Student: This site looks like a chemical contradiction. A greasy patch on the target's strands invites hydrophobic side chains, but acidic residues crowd its rim and polar loops run alongside. A binder has to bury grease and answer negative charge within a few angstroms. The target is an RsmD family RNA methyltransferase from Bdellovibrionota, possibly just one domain of it, and the binder is a 63-residue miniprotein. Every structure and binding effect we discuss is computed; however reasonable it sounds, none has been measured.

Target sequence: MSIKILGGIARGYPLATPKADSTRPTSVLIKRKLFDWRQHMDEYIFVDLCAGSGAMGYEALSRGSQKVFVNDSMRGAFLTLKDNKANLEKAFKFEPDMITVTNLDAKNWVQKELQYQLPETENVILFFDPPYENHALYFDVLKILKEMNFQGEVWVESDRLKGPKIDLVTGAFQSVIKKVEQGDHFVVVGKLV

Starting binder, our first template: MVDLSLLSPEELEALRRVRERYPPGQRTGGWKPVVRAVREYRREYGVPPSMDFKRAVRQTLRQ

Predicted starting complex, target first:
């Protein structure tokens, strides 16, 4: 199964998906709602911290972002992200420095890569959708971002069944800009500081 | 390789500012100056710049 880019210059382009990621639901409707609301990514740097196929990060790239970071701790996902990067660059002539692909644990990425790559974070959007059942990872990453005084938007995806509940996720934010819901899935968008 | 006749007057003015900020010999070719230029354009004019503008900025920064 492939996931397609929904808008921007790469609209309709199929992204490869990792084999190990075939059971994780992908909410095309959640992605559509978010990017219908935030249609122009040109002024934003986008971080897709648990990227999988890169569906969110590569969507932001297609919609005008000049820099995306796509990361996944799983090697199969990392290899898929590299394949999708190479294919997108060939098809749409994205410059190689517009896409950084890494294979780090999400906590290590925010502790090590964030401050080296992004000393100023006001125009950064960070999307975070770790495995739902790993509640500690959710809140560990959010705590680290707060301690680092991350000034950008954080988009946290969870569900009503296995993941941290919407009230707990919302409570991590200093201010909430938007909530998007579809079925049992939701994304809270806001500022942590 | 970007044809500057494809740029709007607003985009030509924005490109001139990039060239002033990054004169020859002080250009890095990295993505950070491109993001800055696009953000400043968006802020000033309220719309995203064209793909031709983004390419012109990158071309300028490689020189």
């Amino acid at each position: 199964m492939s996931i397609k880019i929904l808008g921007g210059i790469a609209r309709g382009y199929p992204l490869a998906t990792p084999k190990a990621d075939s059971t994780r639901p992908t909410s095309v409707l959640i992605k559509r709602k978010l990017f219908d609301w935030r249609q122009h990514m040109d002024e934003y740097i986008f971080v897709d911290l648990c990227a999988g196929s890169g569906a969110m990060g590569y969507e932001a790239l297609s919609r005008g972002s000049q820099k995306v970071f796509v990361n996944d701790s799983m090697r199969g996902a990392f290899l898929t992200l590299k394949d999708n990067k190479a294919n997108l660059e060939k098809a749409f002539k994205f410059e190689p420095d517009m896409i950084t692909v890494t294979n780090l644990d999400a906590k290590n990425w925010v502790q090590k890569e964030l401050q080296y790559q992004l000393p100023e974070t006001e125009n950064v959007i960070l999307f975070f959708d770790p495995p739902y059942e790993n509640h500690a990872l959710y809140f560990d990453v959010l705590k680290i971002l707060k301690e680092m005084n991350f000034q950008g938007e954080v988009w946290v995806e969870s569900d009503r069944l296995k993941g941290p509940k919407i009230d707990l996720v919302t409570g991590a934010f200093q201010s909430v800009i938007k909530k998007v819901e579809q079925g049992d899935h939701f994304v809270v968008v806001g500022k942590l500081v | 390789m970007v044809d500057l006749s494809l740029l709007s007057p607003e985009e030509l003015e924005a490109l001139r500012r990039v060239r002033e900020r990054y004169p020859p010999g002080q250009r890095t070719g990295g993505w950070k100056p491109v993001v800055r230029a696009v953000r400043e354009y968006r802020r000033e004019y309220g719309v995203p710049p064209s793909m031709d503008f983004k390419r012109a900025v990158r071309q300028t920064l490689r020189q």

How does the template sit on the site?

Tutor: Mostly through two helices. On helix 2, the binder's Trp31 covers the target's Ile45, Lys67 and Phe69, while Val34, Val35 and Val38 line up nearby. Arg39 and Arg42 face the target's Glu43. On helix 3, Lys54, Arg58 and Arg62 reach toward Asp42, Asp97 and Glu95. Between the helices, Pro48 rests on His40 and Asp42.

Student: Start with K32R, next door to the tryptophan on helix 2. Both residues are positively charged, so does it matter?

Tutor: Lys32 makes only faint contact with the target's Gln117 and Pro119. The variant comes out ahead in the prediction, and Arg32 joins the template. The arginine side chain now hydrogen-bonds to the backbone of Gln117. Arginine's larger head group, with more hydrogen-bonding capacity, probably helps.

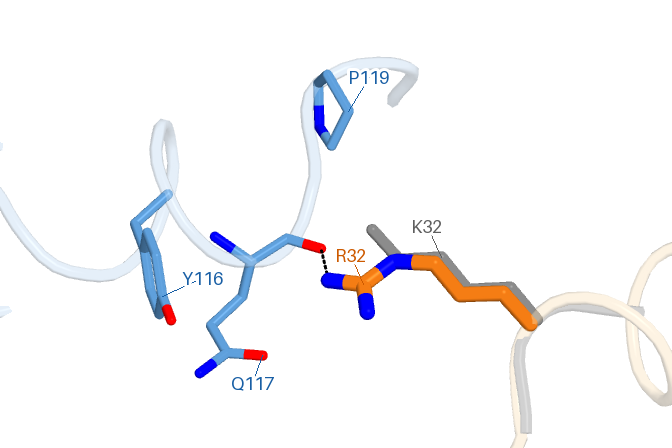
K32R on the binder, with the new side chain in orange, the old one in gray and the target's Tyr116, Gln117 and Pro119 in blue. These views use one predicted model apiece and draw its polar contacts as dashes; some don't hold up in repeat predictions, and the text doesn't count them.

Student: Next, R39E, further along the same helix. That flips the charge.

Tutor: Arg39 lies against the target's Glu43 and Asn123. The mutation is predicted to destabilize the complex badly, so the template is unchanged. The model no longer settles on a pose it can trust, which leaves no new contacts to read. A likely reason is repulsion: the new glutamate would carry the same negative charge as Glu43.

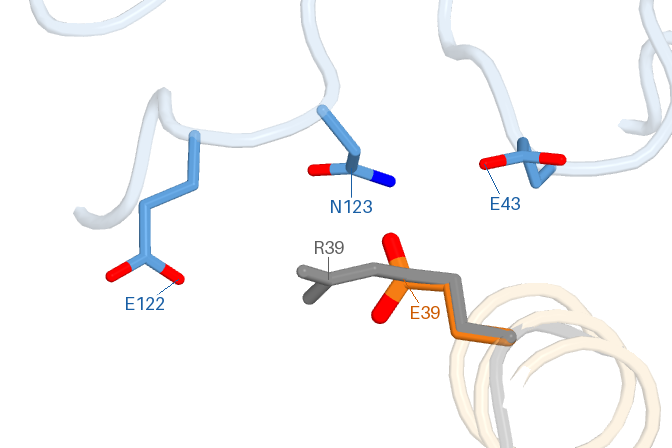
R39E laid onto the earlier design's pose, with the target's Glu43, Glu122 and Asn123.

Student: What about K54R on helix 3? It keeps the positive charge.

Tutor: Lys54 forms a salt bridge with the target's Asp42, hydrogen-bonds to the backbone of Gly64 and touches Gln66. In the prediction this variant falls far behind, and the template stands. Arg54 keeps Gly64 and Gln66 but loses Asp42. Elsewhere, Trp31 gives up its backbone hydrogen bond to Asp97, and Arg32 swaps Gln117 for Glu120. Perhaps the bulkier arginine doesn't fit where lysine does.

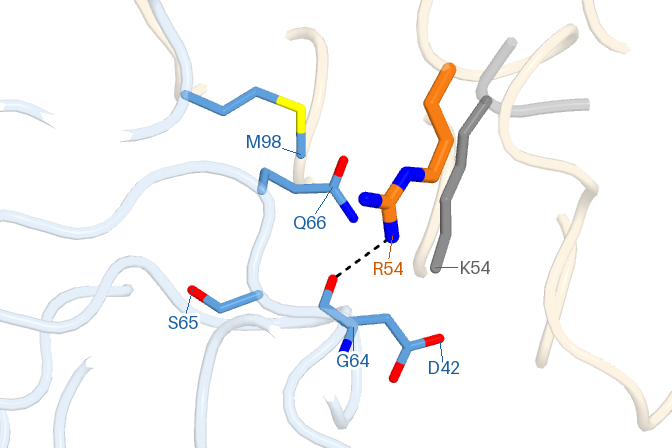
K54R on the binder, with the target's Asp42, Gly64, Ser65, Gln66 and Met98.

Student: Then the reverse swap one turn on, R58K.

Tutor: Arg58 hydrogen-bonds to the target's Gln66, both side chain and backbone, and lies against Glu95 and Met98. The mutation is predicted to destabilize the complex strongly, so it isn't carried forward. Lys58 keeps only Glu95, and Trp31 loses its contacts with Asp97. Lysine's smaller head group probably can't cover as much of the surface as arginine's.

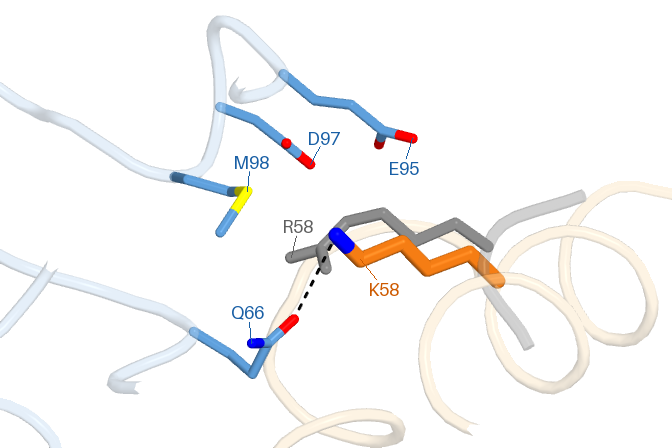
R58K on the binder, with the target's Gln66, Glu95, Asp97 and Met98.

Student: The same swap near the end of helix 3 is R62K. Should I expect the same result?

Tutor: Arg62 has a simpler job, a salt bridge with the target's Glu95. Here the variant finishes level with the template, which we keep. Lys62 still makes that salt bridge, although Lys54 loses some contact with Asp42. Either positive charge seems able to answer Glu95.

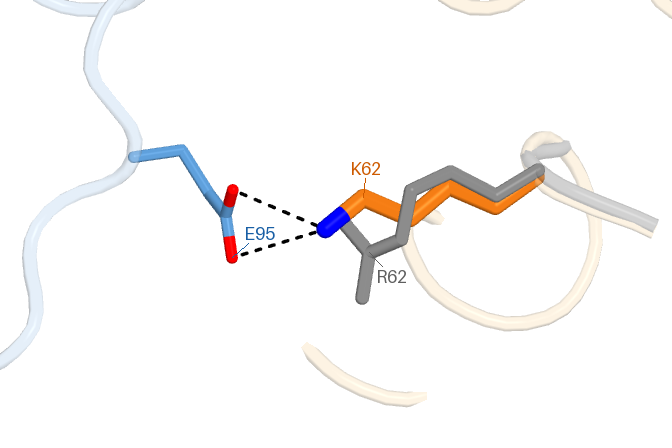
R62K on the binder, with the target's Glu95.

Student: Back to position 39, with R39S. Now the charge is removed, not reversed.

Tutor: The arginine is still the one touching Glu43 and Asn123. This variant comes out behind in the prediction, though not by the wide margin of R39E, and the template stays. Ser39 still touches Glu43 but no longer reaches Asn123, and Lys54 again loses contact with Asp42. Serine is probably too short to cover both target residues.

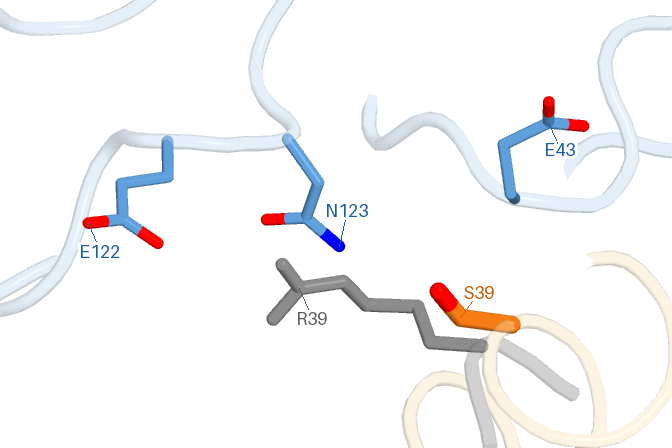
R39S on the binder, with the target's Glu43, Glu122 and Asn123.

Student: How about the tryptophan itself, W31Q?

Tutor: Trp31 covers the target's Ile45, Lys67, Phe69 and Asp97, and its backbone hydrogen-bonds to Asp97. Replacing it is predicted to destabilize the complex by a large margin, so Trp31 remains. The model again fails to commit to a pose. Glutamine is polar and has no aromatic ring, which makes it a poor substitute over Ile45 and Phe69.

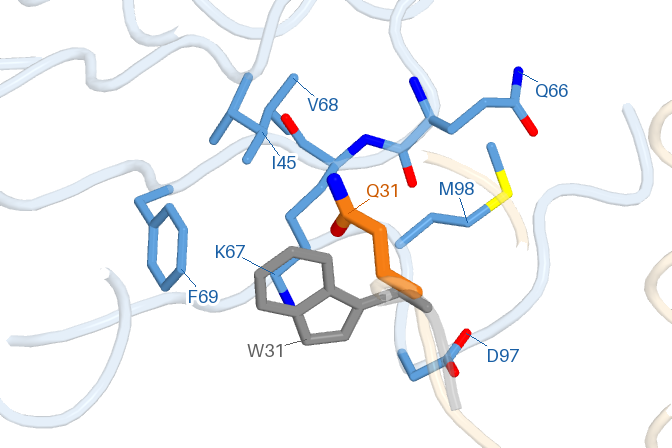
W31Q laid onto the earlier design's pose, with the target's Ile45, Gln66, Lys67, Val68, Phe69, Asp97 and Met98.

Student: V38L looks gentle: one hydrophobic residue for a slightly larger one, in the middle of helix 2.

Tutor: Val38 sits against the target's Asp42. Gentle or not, the variant lands far behind in the prediction, and the template holds. The whole binder shifts. Leu38 now meets Gln66 instead of Asp42, Trp31 loses its backbone hydrogen bond to Asp97, and Arg32 trades Gln117 for Glu120. The extra bulk may be what pushes the helix out of place.

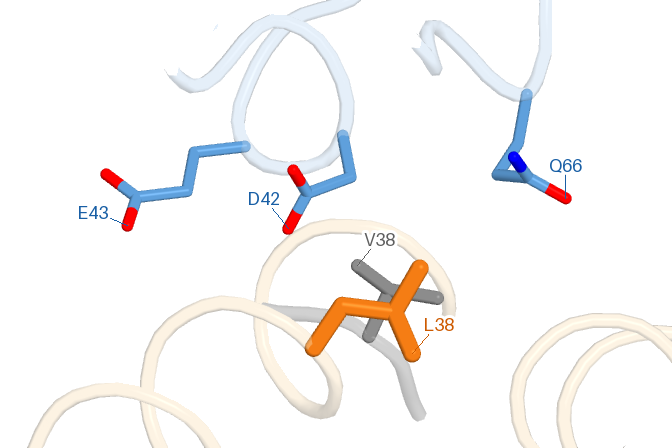
V38L on the binder, with the target's Asp42, Glu43 and Gln66.

Student: R42M, still on helix 2, takes a charge away from an acidic neighbor.

Tutor: Yes, Arg42 forms a salt bridge with the target's Glu43. Even so, the mutation is predicted to stabilize the complex, and Met42 enters the template beside Arg32. Met42 lies against both Asp42 and Glu43, while Val35 and Lys54 each lose a contact. The contacts alone don't explain the gain, since a salt bridge has gone and little visibly replaces it.

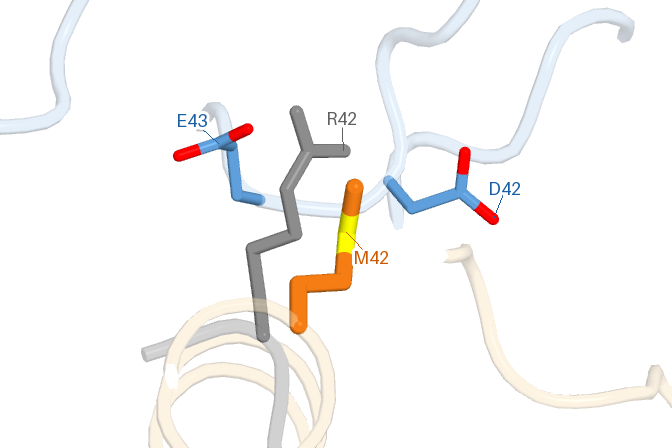
R42M on the binder, with the target's Asp42 and Glu43.

Student: With Met42 in place, does K54R deserve a second look?

Tutor: It's a fair test, because the surroundings have changed. Lys54 still has its salt bridge with Asp42, its hydrogen bond to the Gly64 backbone and its contact with Gln66. The variant is far behind in the prediction once more, and lysine stays. This time Arg54 keeps both the salt bridge and the Gly64 hydrogen bond, but leaves Gln66, and Arg58 loses Met98. So losing Asp42 can't be the whole story; arginine's bulk remains a possible reason.

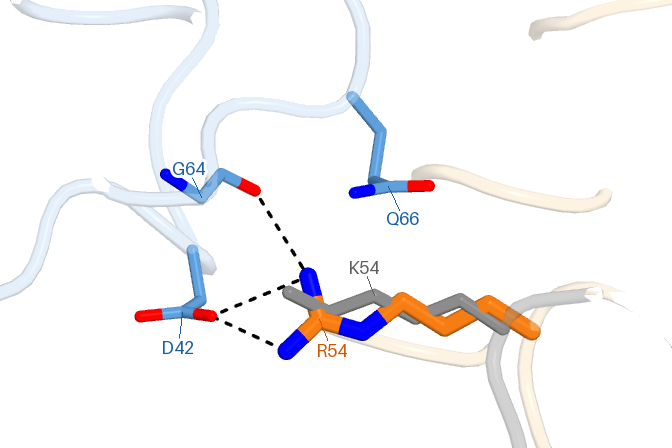
K54R on the binder carrying Met42, with the target's Asp42, Gly64 and Gln66.

Student: Position 32 again, with R32L. Could a greasy side chain work there?

Tutor: The template's Arg32 hydrogen-bonds to the backbone of the target's Gln117. Leucine is predicted to destabilize the complex severely, so Arg32 stays. Leu32 sits against Glu120 and Asn123 instead. Trp31 picks up Gln66 and Met98 but loses Ile45 and its backbone hydrogen bond to Asp97. Leucine's side chain can't form hydrogen bonds, and it now lies beside polar residues, a poor match.

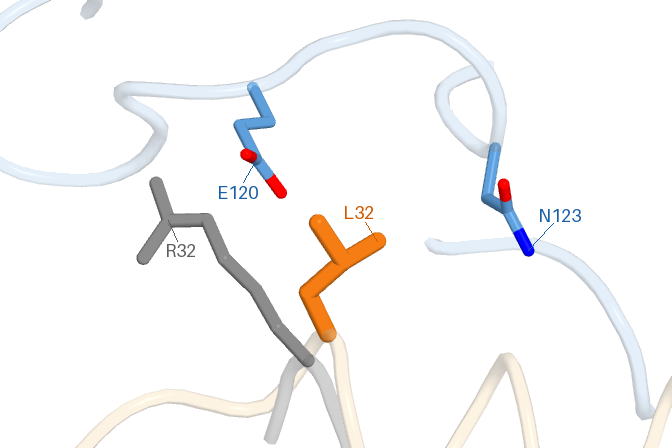
R32L in its new pose with the old binder laid onto it, and the target's Glu120 and Asn123.

Student: Then R32N, which can hydrogen-bond.

Tutor: What it replaces is the same Gln117 hydrogen bond. This variant too trails far behind in the prediction, and the template is untouched. Asn32 does form hydrogen bonds, but to Glu120, and Trp31 again loses its backbone link to Asp97. Asparagine is shorter and uncharged, so it probably can't do arginine's job at Gln117.

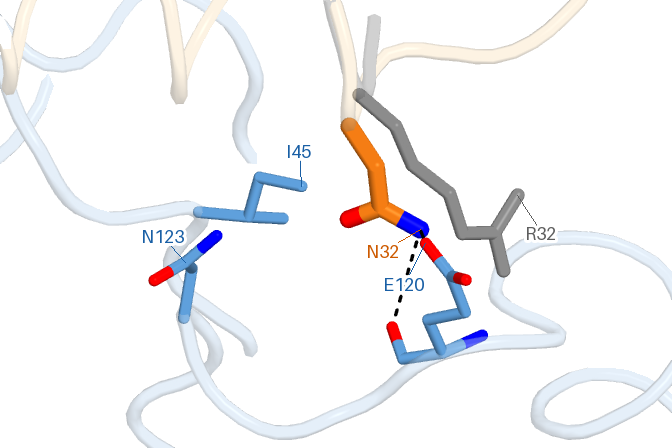
R32N in its new pose with the old binder laid onto it, and the target's Ile45, Glu120 and Asn123.

Student: And the smaller R32S?

Tutor: Arg32's bond to Gln117 is at stake once more. The complex is again predicted to be much less stable, and arginine is kept. Ser32 hydrogen-bonds to Glu120, as asparagine did. Trp31 loses its backbone bond to Asp97, and Arg39 and Met42 each drop a contact. Serine, short and neutral, likely falls short in the same way.

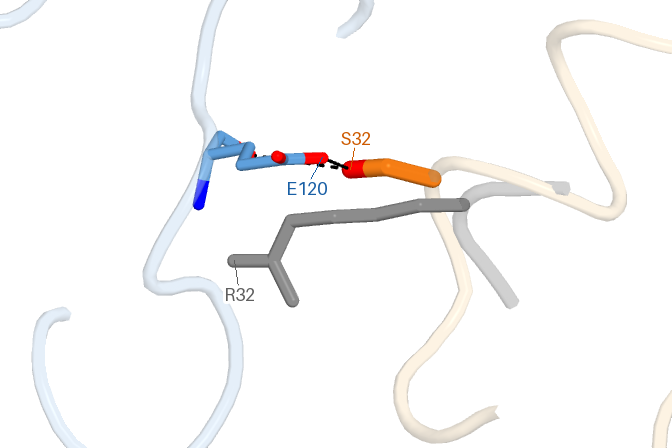
R32S in its new pose with the old binder laid onto it, and the target's Glu120.

Student: Let's move to Val34, on the same helix. V34R would add a positive charge near all that acid.

Tutor: Val34 touches the target's Gln66 and little else. The variant comes out behind in the prediction, so valine stays. Arg34 does gain a salt bridge with Asp97, yet Lys54 loses its hydrogen bond to Gly64 and Arg58 loses Met98. A side chain this large may disturb its neighbors more than the new salt bridge repays.

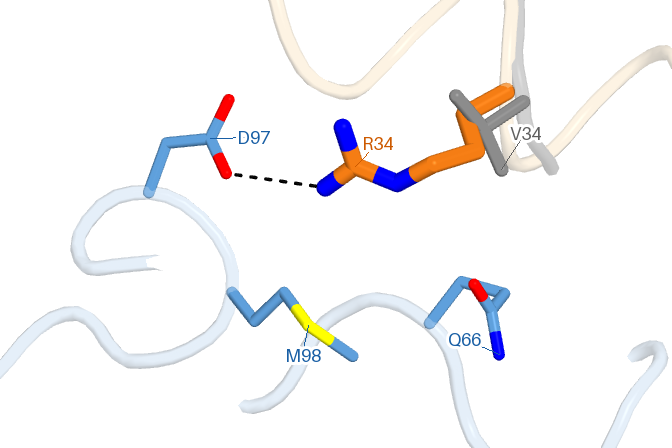
V34R on the binder, with the target's Gln66, Asp97 and Met98.

Student: What if it stays hydrophobic, as in V34I?

Tutor: The contact in question is again Gln66. The prediction can hardly tell this variant from the template, which we keep. Ile34 still touches Gln66, and Val35 now does too. Isoleucine is only slightly larger than valine and just as greasy, so a small effect makes sense.

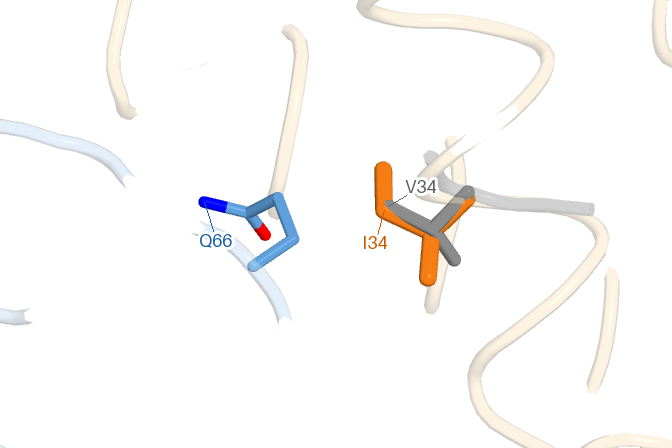
V34I on the binder, with the target's Gln66.

Student: R58N, back on helix 3, removes the charge altogether.

Tutor: In the current template, Arg58 mainly touches the target's Met98. The mutation is predicted to destabilize the complex, so Arg58 remains. Asn58 touches Glu95 instead, and Val35 gains Gln66. Like lysine earlier, asparagine loses Met98, and its smaller size is a plausible reason.

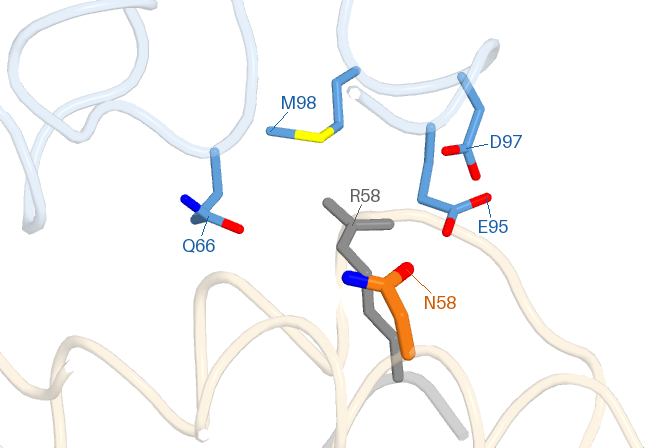
R58N on the binder, with the target's Gln66, Glu95, Asp97 and Met98.

Student: V34A trims position 34 instead of growing it.

Tutor: That gives up most of valine's contact with Gln66. Still, the variant comes out even with the template in the prediction, and valine is kept. Ala34 hardly meets Gln66, but Val35 and Val38 now do, and Trp31 gains Phe69. Lys54 loses its Gly64 hydrogen bond, as it did with V34R. The neighbors' new contacts may offset the loss.

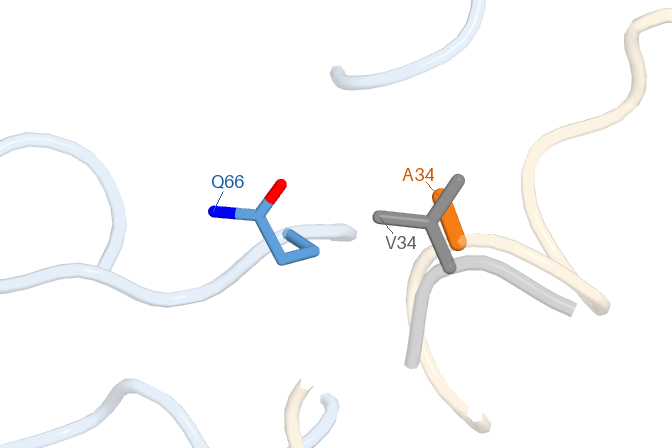
V34A on the binder, with the target's Gln66.

Student: And R39Y, a large aromatic residue where the arginine was?

Tutor: Arg39 touches Glu43 and Asn123 in this template as well. Tyrosine makes no real difference in the prediction, so the template carries on as it is. Tyr39 keeps Asn123 and leaves Glu43, while Trp31 gains Phe69 and Val35 gains Gln66. Tyrosine's size probably lets it hold Asn123, which serine could not.

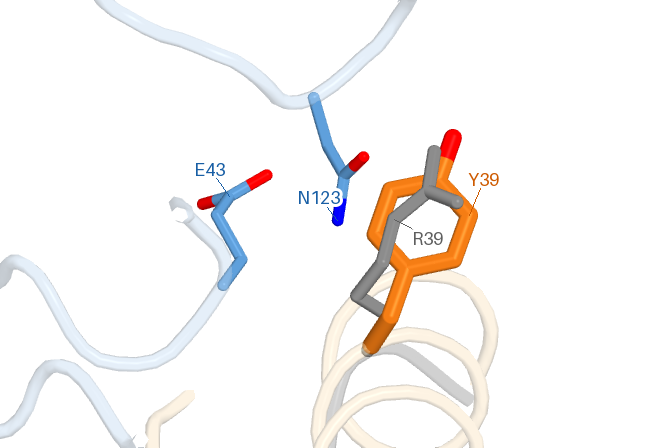
R39Y on the binder, with the target's Glu43 and Asn123.

Student: So where does the template end up?

Tutor: The best design overall is the start plus K32R+R42M, and it is predicted to bind far better than the start, in a confidently modelled pose.

Final binder: MVDLSLLSPEELEALRRVRERYPPGQRTGGWRPVVRAVREYMREYGVPPSMDFKRAVRQTLRQ

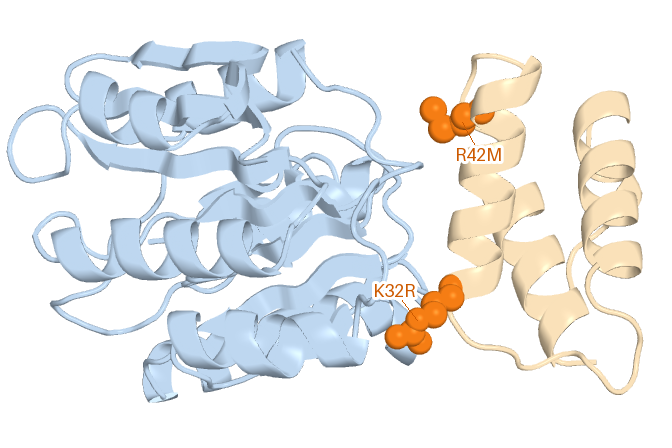
The whole final complex, with the target in pale blue, the binder in pale orange and the side chains that differ from the start as orange spheres.

Student: What does this target want from a binder, then?

Tutor: The predictions favor a large aromatic residue at position 31, over the target's Ile45 and Lys67; glutamine fails there, and no other aromatic was tried. Beside it, position 32 wants arginine, reaching the backbone of Gln117. Lysine is weaker in the prediction, and leucine, asparagine and serine do much worse.

Position 34 accepts alanine, valine or isoleucine but not arginine. Position 38 favors valine over leucine. At 39, arginine and tyrosine are equally good, serine is too small, and glutamate, facing Glu43, should be avoided. Methionine beats arginine at 42, for reasons the contacts leave open.

On helix 3, the positive charges aren't interchangeable. Position 54 wants lysine, near Asp42 and Gly64, and arginine fails in both templates. Position 58 wants arginine, near Met98, over lysine or asparagine. Position 62 takes either, as long as it can pair with Glu95.

So the predictions favor grease at the center and positive charge around it, with each side chain's size chosen as carefully as its charge. A new salt bridge is no guarantee of a gain, as V34R shows, and losing one isn't always a cost, as R42M shows.